Side-chain swaps in an antibody Fv against a bacterial WGR domain-containing protein

The target, a bacterial WGR domain-containing protein or possibly one domain of it: MLKRRFEFVSGKSYKFWEIAVSGCQVTVTFGRIGTDGQSQAKTFHNDDEAARHAAKQVAAKTKKGYAEVDCSEVATA

The starting Fv: VH: QVQLVQSGAEVKKPGASVKVSCKAFGYRFLNHTIHWVRQAPGQGLEWVGWIYQRYGITRYAQKFQGRVTMTRDTSISTAYMELSRLRSDDTAVYYCARLGPSPSIGFNSWGQGTMVTVSS VL: DIQMTQSPSSVSASVGDRVTIACQASQYISNYLNWYQQRPGKAPQLLIYKASTLQSGVPSRFSGSGSGTDFTLTINSLQPEDFATYYCQQDYSDVVTFGGGTKLEIK

Here is the predicted structure of the unmutated complex.
Amino acid sequence: MLKRRFEFVSGKSYKFWEIAVSGCQVTVTFGRIGTDGQSQAKTFHNDDEAARHAAKQVAAKTKKGYAEVDCSEVATA
Amino acid sequence: QVQLVQSGAEVKKPGASVKVSCKAFGYRFLNHTIHWVRQAPGQGLEWVGWIYQRYGITRYAQKFQGRVTMTRDTSISTAYMELSRLRSDDTAVYYCARLGPSPSIGFNSWGQGTMVTVSS
Amino acid sequence: DIQMTQSPSSVSASVGDRVTIACQASQYISNYLNWYQQRPGKAPQLLIYKASTLQSGVPSRFSGSGSGTDFTLTINSLQPEDFATYYCQQDYSDVVTFGGGTKLEIK
Repeated sequence: MLKRRFEFVSGKSYKFWEIAVSGCQVTVTFGRIGTDGQSQAKTFHNDDEAARHAAKQVAAKTKKGYAEVDCSEVATA
Repeated sequence: QVQLVQSGAEVKKPGASVKVSCKAFGYRFLNHTIHWVRQAPGQGLEWVGWIYQRYGITRYAQKFQGRVTMTRDTSISTAYMELSRLRSDDTAVYYCARLGPSPSIGFNSWGQGTMVTVSS
Repeated sequence: DIQMTQSPSSVSASVGDRVTIACQASQYISNYLNWYQQRPGKAPQLLIYKASTLQSGVPSRFSGSGSGTDFTLTINSLQPEDFATYYCQQDYSDVVTFGGGTKLEIK
């Protein structure tokens, strides 16, 4: 499962939005930075439909000023 | 492999300030929130606040508002907690802890603790 | 702030016993409840997150249950290394609070 994280930080607003696509299911987690947020999941008829929905949501969030951040974990010193 | 290493014990007089450091190893520092938790001798755990490393955004417990400042230096993967106008009831071990990423939510890594003793 | 009330404050038990520790939140926190073990002189260690999920490496004799406001930690077949203090903690709010702790003494 590949999780992508987007953050919006402007003035007093500091929010996150995460999206994960697993087969035909799209899971979105969102809330204030520093909290666990809320999760919502939706199942689509097939994998292509889920992927297109996810891409549309990402485009909408980036248009609103959310920026993707690197949430991958790589062992470093 | 994740490790948090804190600065050494401090002895301070009432009215002084202390700054405790917490150096992170084995993970991407920017991706995480560091929490500070203290424990007075023989007492329970008390949350002081958190700092989100990417932006330096902070949240403090009401009790510490106006006396605590949390900062970080991303170039050396180090978080700091500074507590001012110290009084004897600030004597405690101060821990830093990393908030785990989803799905492992919770403080899954802790520093070894820093004893701060405030005495006249 | 969300108050976390733990009971009992201390308990003595024998190796092999089953011990249950309770934690009550002053308001609804869904399943955003974590449990920690703290051995004397050591930092706390995460045992359970999201009320019932064991952290990697935690023995299966530990289990957690509950949702909403009432939560329990259960230790089945108590072992000598389980001598420690246990804390519940909520992170439903961005203001974190801990329970008062339960000291477990082994006879």

All structures and binding outcomes here were predicted by computation, and none was measured in an experiment. Numbering is sequential along each chain and follows no antibody scheme.

The site on the target combined a strand surface bearing Arg5, Glu7, Val9, Tyr14 and Arg32 with two loop stretches, one around Ile33 to Asp36 and the other from Val69 onward. CDR-H1 faced the latter, CDR-H2 lay against the strands and target Ile33 and Gly34, and CDR-H3 and VL gathered near target Asp36. Each step was compared with the working design, the best variant up to that point.

Step 1, VH Tyr27→Phe + VH Leu30→Ile, was predicted to improve binding. In CDR-H1, Tyr27 had grazed target Glu73 and Thr76, while Phe grazed only Glu73. Neither residue at VH position 30 held a steady contact. These contacts did not explain the gain, and neither swap could be credited alone. Both entered the working design.

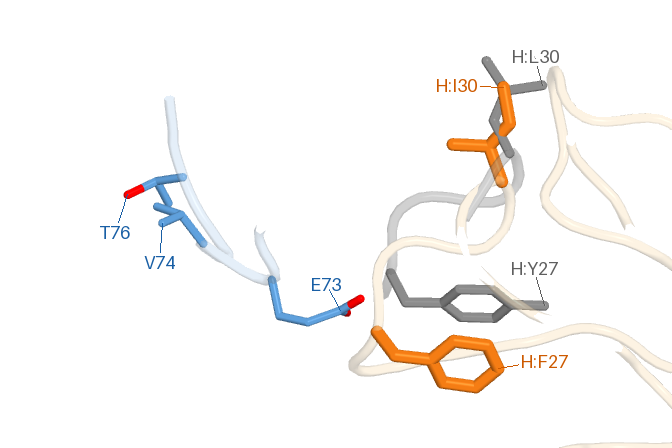
VH Tyr27→Phe + VH Leu30→Ile near target Glu73, Val74 and Thr76, with old side chains in gray, new ones in orange and target residues in blue. Each close-up shows one of several predicted models, with close polar atoms joined by dashes; the text follows the consensus of the predictions, so the two can differ.

With VH Asn31→Tyr in step 2, computed binding went down sharply. This CDR-H1 asparagine had hydrogen-bonded to target Glu73 and to the backbone of Asp70 and Ser72, while resting against Cys71. The variant could not be placed reliably on the target and was dropped. A bulky ring probably could not reproduce the bonds a compact amide made so close to the backbone.

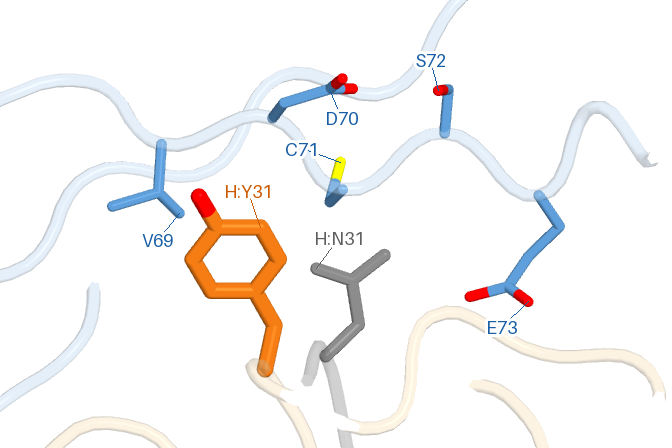
VH Asn31→Tyr laid onto the earlier design's pose, beside target Val69 through Glu73.

Step 3 tried VL Asp94→Tyr, and computed binding stayed about level. In CDR-L3, a salt bridge to target Arg32 gave way to a hydrogen bond with that residue and packing against it and target Thr35. The new contacts may have repaid the lost charge pairing. The working design kept Asp.

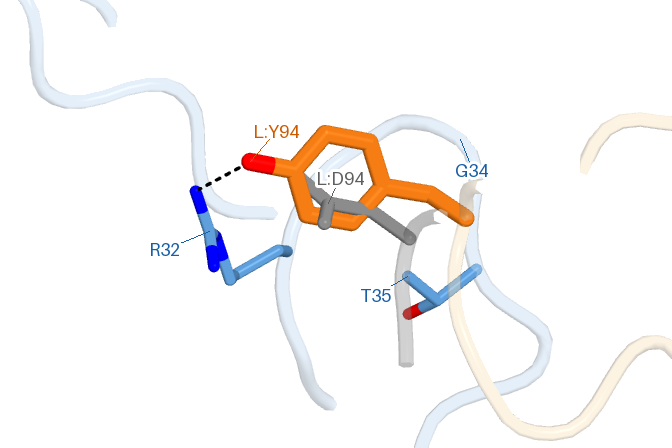
VL Asp94→Tyr with target Arg32, Gly34 and Thr35.

The pair in step 4, VH Asn31→Arg + VH Tyr55→Ile, was predicted to impair binding and was not kept. It removed both the amide that bonded to the target loop and a CDR-H2 tyrosine that had hydrogen-bonded to target Glu7 and packed against Glu7, Val9 and Ile33. No dependable pose emerged, and the loss could not be divided between the swaps.

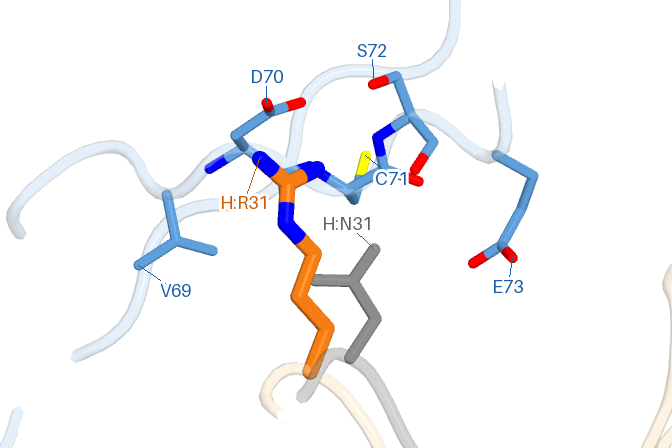
VH Asn31→Arg laid onto the earlier design's pose, beside target Val69 through Glu73.

VH Gly106→Ala, step 5, made little difference to computed binding. The CDR-H3 glycine had only brushed target Asp36, and alanine found no lasting contact. An added methyl group seemed to be tolerated without being useful, so Gly stayed.

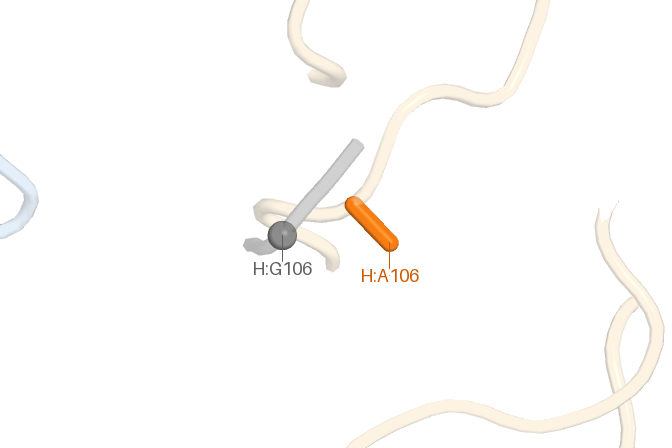
VH Gly106→Ala, with no target residue close enough to draw.

In step 6, VH Asn31→Val sent computed binding far down, and the variant, which had no trustworthy pose, was set aside. Valine is close to asparagine in size, but its branched side chain cannot hydrogen-bond to target Asp70, Ser72 or Glu73. Alongside the Tyr and Arg variants, this suggested that the position needed short reach and polarity together.

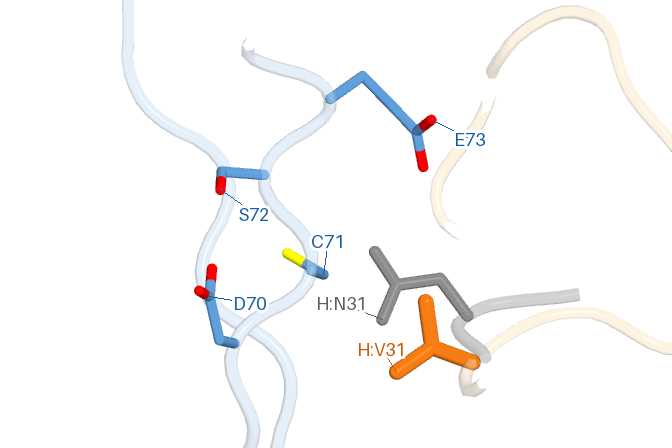
VH Asn31→Val laid onto the earlier design's pose, beside target Asp70 through Glu73.

Step 7 made the swap VL Tyr32→Ser, and computed binding went up. This CDR-L1 tyrosine had bonded to the backbone of target Gly37 in the starting Fv, but in the working design it merely skimmed Gly37 and Gln38. Serine settled against target Asp36, perhaps because a small polar side chain fitted that loop more closely than a ring. Although VH Ile57 lost its packing against target Ile33, the swap was carried forward.

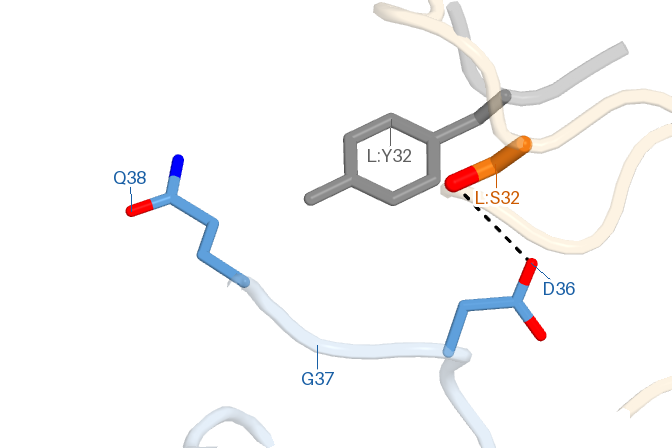
VL Tyr32→Ser with target Asp36, Gly37 and Gln38.

Step 8 combined VH Tyr52→His + VH Ser102→Trp and was predicted to impair binding severely. Tyr52 in CDR-H2 had hydrogen-bonded to target Glu7 and lain against Glu7 and Ile33. Ser102 in CDR-H3 had bonded to target Glu18 and, through its own backbone, to target Lys3. Histidine may have been too short or tryptophan too large, but with no reliable pose and neither swap tried alone, the cause stayed open. Both were discarded.

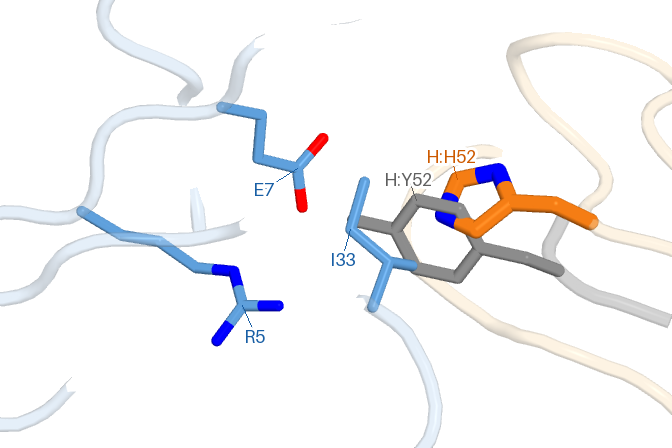
VH Tyr52→His with target Arg5, Glu7 and Ile33.

After VL Asp91→Ser in step 9, computed binding went up. The CDR-L3 aspartate had shared a backbone-to-backbone hydrogen bond with target Asp36, which left their negative charges close together. Serine preserved that bond and added a hydrogen bond of its own to Asp36, and VH Ile57 regained its contact with target Ile33. Replacing a repelling carboxylate with a hydroxyl donor was the likely benefit. The swap joined the working design.

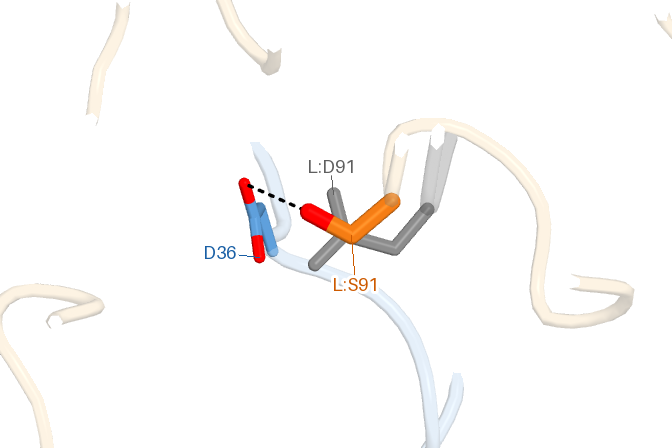
VL Asp91→Ser with target Asp36.

Step 10, VH Tyr52→Lys + VH Arg54→Leu, brought computed binding down steeply and was rejected. Both original residues had engaged target Glu7, the tyrosine by a hydrogen bond and the arginine by a salt bridge, and they had packed against target Ile33 and Val69 respectively. The variant's placement was too uncertain to read. Offering a positive charge from a different CDR-H2 position was apparently no substitute for that arrangement.

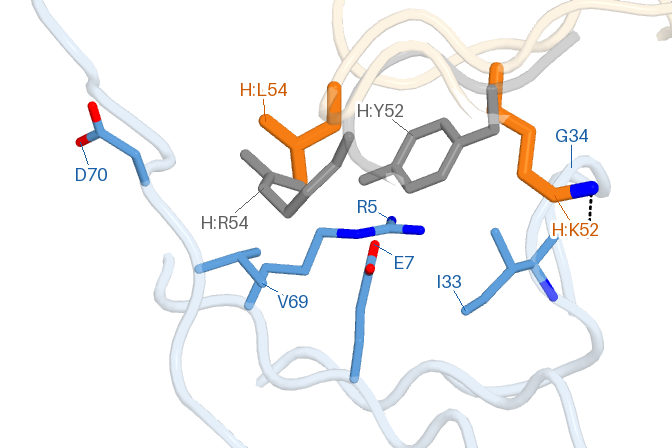
VH Tyr52→Lys + VH Arg54→Leu with target Arg5, Glu7, Ile33 and Val69.

For VH Ser104→Arg in step 11, predicted binding was essentially unchanged. The CDR-H3 serine had no stable partner, and arginine only just reached target Asp36, forming no salt bridge. Elsewhere, VH His32 lost its hold on target Glu73, while VH Arg54 was no longer close to the like charge of target Arg5. These shifts may have offset each other, and Ser was retained.

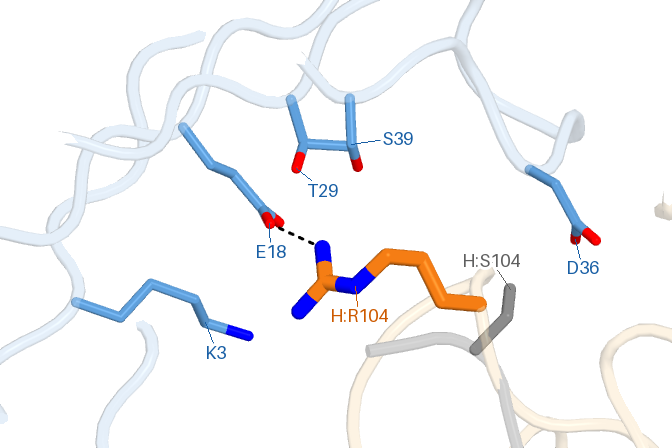
VH Ser104→Arg with target Lys3, Glu18, Thr29, Asp36 and Ser39.

In step 12, VH Tyr55→Phe + VL Asp94→Tyr was predicted to impair binding greatly. Lacking the hydroxyl, VH Phe55 lost the hydrogen bond to target Glu7 and made only glancing contact with Glu7, Val9 and Val69. VL Tyr94 gave up the salt bridge to target Arg32, packing instead against Arg32 and Tyr14 and bonding to the latter's backbone. The pose shifted, VH Trp50 came away from target Ile33 and Gly34, and VH Asn31 lost its bond to target Asp70. Because the VL swap had been neutral in step 3, suspicion fell on the missing hydroxyl, though VL had changed since then and the pair may have acted together. Neither swap was kept.

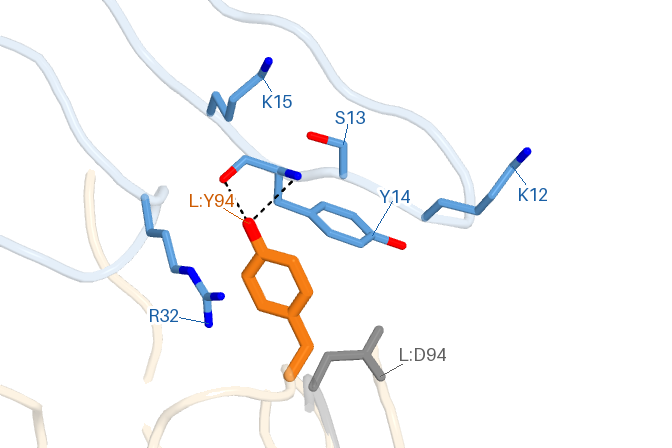
VL Asp94→Tyr, with the old binder laid onto the new pose, beside target Lys12 through Lys15 and Arg32.

Step 13, VL Tyr92→Arg, left computed binding about where it was. Old and new residues alike made only faint contact with target Thr35, so this CDR-L3 side chain appeared to contribute little. Tyr remained.

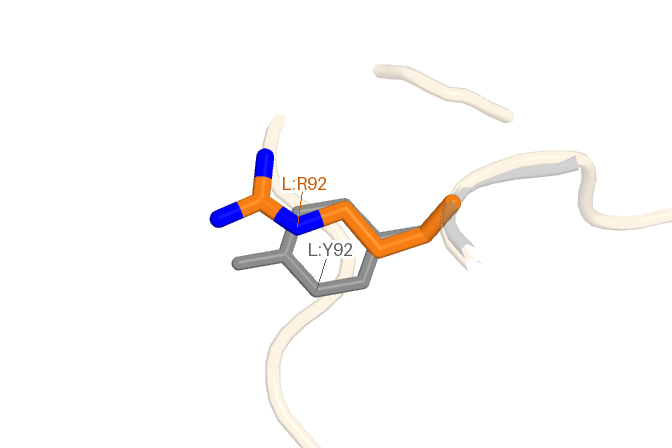
VL Tyr92→Arg, with no target residue near enough to draw.

When step 14 introduced VH Arg54→Thr, computed binding went down a long way. Arginine had formed the salt bridge to target Glu7 and leaned on Val69, whereas the short threonine reached nothing consistently. CDR-H1 also lost contacts with target Ser72 and Glu73, and a new salt bridge from VH Arg98 to Glu73 evidently did not compensate. The length and charge of VH Arg54 seemed to outweigh its closeness to target Arg5, and it stayed.

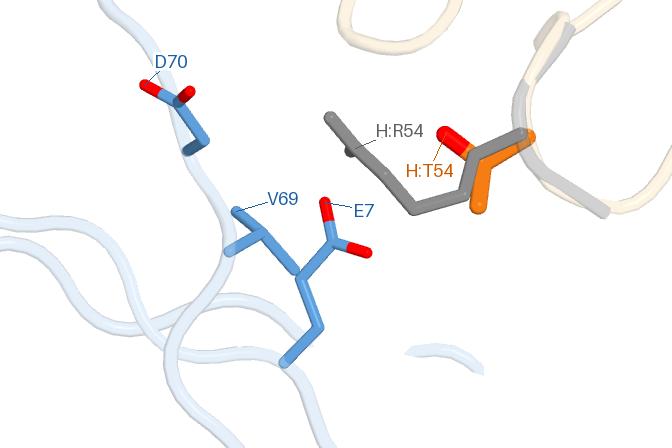
VH Arg54→Thr with target Glu7, Val69 and Asp70.

VH His32→Asn, in step 15, was predicted to impair binding heavily and was not adopted. The CDR-H1 histidine had both hydrogen-bonded to and packed against target Glu73, which asparagine scarcely touched. CDR-H3 picked up contacts with target Thr35, Asp36 and Glu73 but lost its bond to Lys3. Polarity alone appeared insufficient here without the ring's reach and surface.

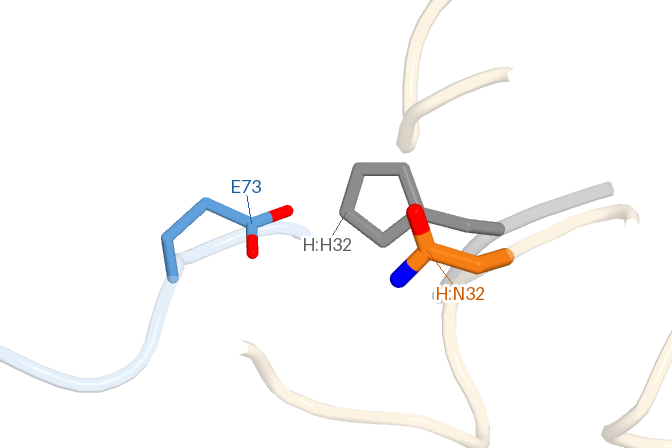
VH His32→Asn with target Glu73.

The best design overall was the working design from step 9, carrying VH Tyr27→Phe + VH Leu30→Ile + VL Tyr32→Ser + VL Asp91→Ser. Its computed binding was far above that of the start, and its interface was predicted with moderate confidence.

Its sequence: VH: QVQLVQSGAEVKKPGASVKVSCKAFGFRFINHTIHWVRQAPGQGLEWVGWIYQRYGITRYAQKFQGRVTMTRDTSISTAYMELSRLRSDDTAVYYCARLGPSPSIGFNSWGQGTMVTVSS VL: DIQMTQSPSSVSASVGDRVTIACQASQYISNSLNWYQQRPGKAPQLLIYKASTLQSGVPSRFSGSGSGTDFTLTINSLQPEDFATYYCQQSYSDVVTFGGGTKLEIK

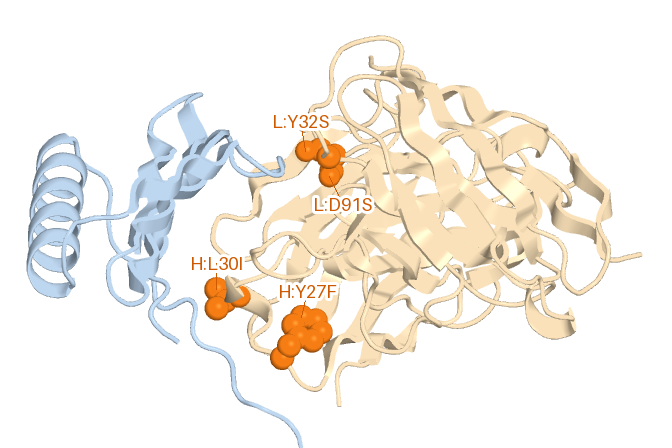
The whole final complex, with the target in pale blue, the binder in pale orange and the side chains that differ from the start as orange spheres.

The predictions favored a binder that met the target's acidic residues with well-placed hydrogen-bond donors. At target Glu7, that meant the long, positive VH Arg54 flanked by the hydroxyl-bearing rings of VH Tyr52 and Tyr55, although the tyrosines were changed only in paired swaps. Along target Asp70 to Glu73, it meant the compact amide of VH Asn31 and the polar ring of VH His32. Around target Asp36, small neutral hydroxyl side chains were preferred, with VL Ser32 and Ser91 both hydrogen-bonding to it in the final model. VH Trp50 and Ile57 supplied hydrophobic packing against target Tyr14 and Ile33 but were never varied, while VH 104 and 106 and VL 92 and 94 each tolerated a single swap without gain. The predictions argued against an acid or a bulky ring at VL 91 and VL 32 respectively, against bulky or nonpolar residues at VH 31, and against shortening the side chains that reached target Glu7 and Glu73.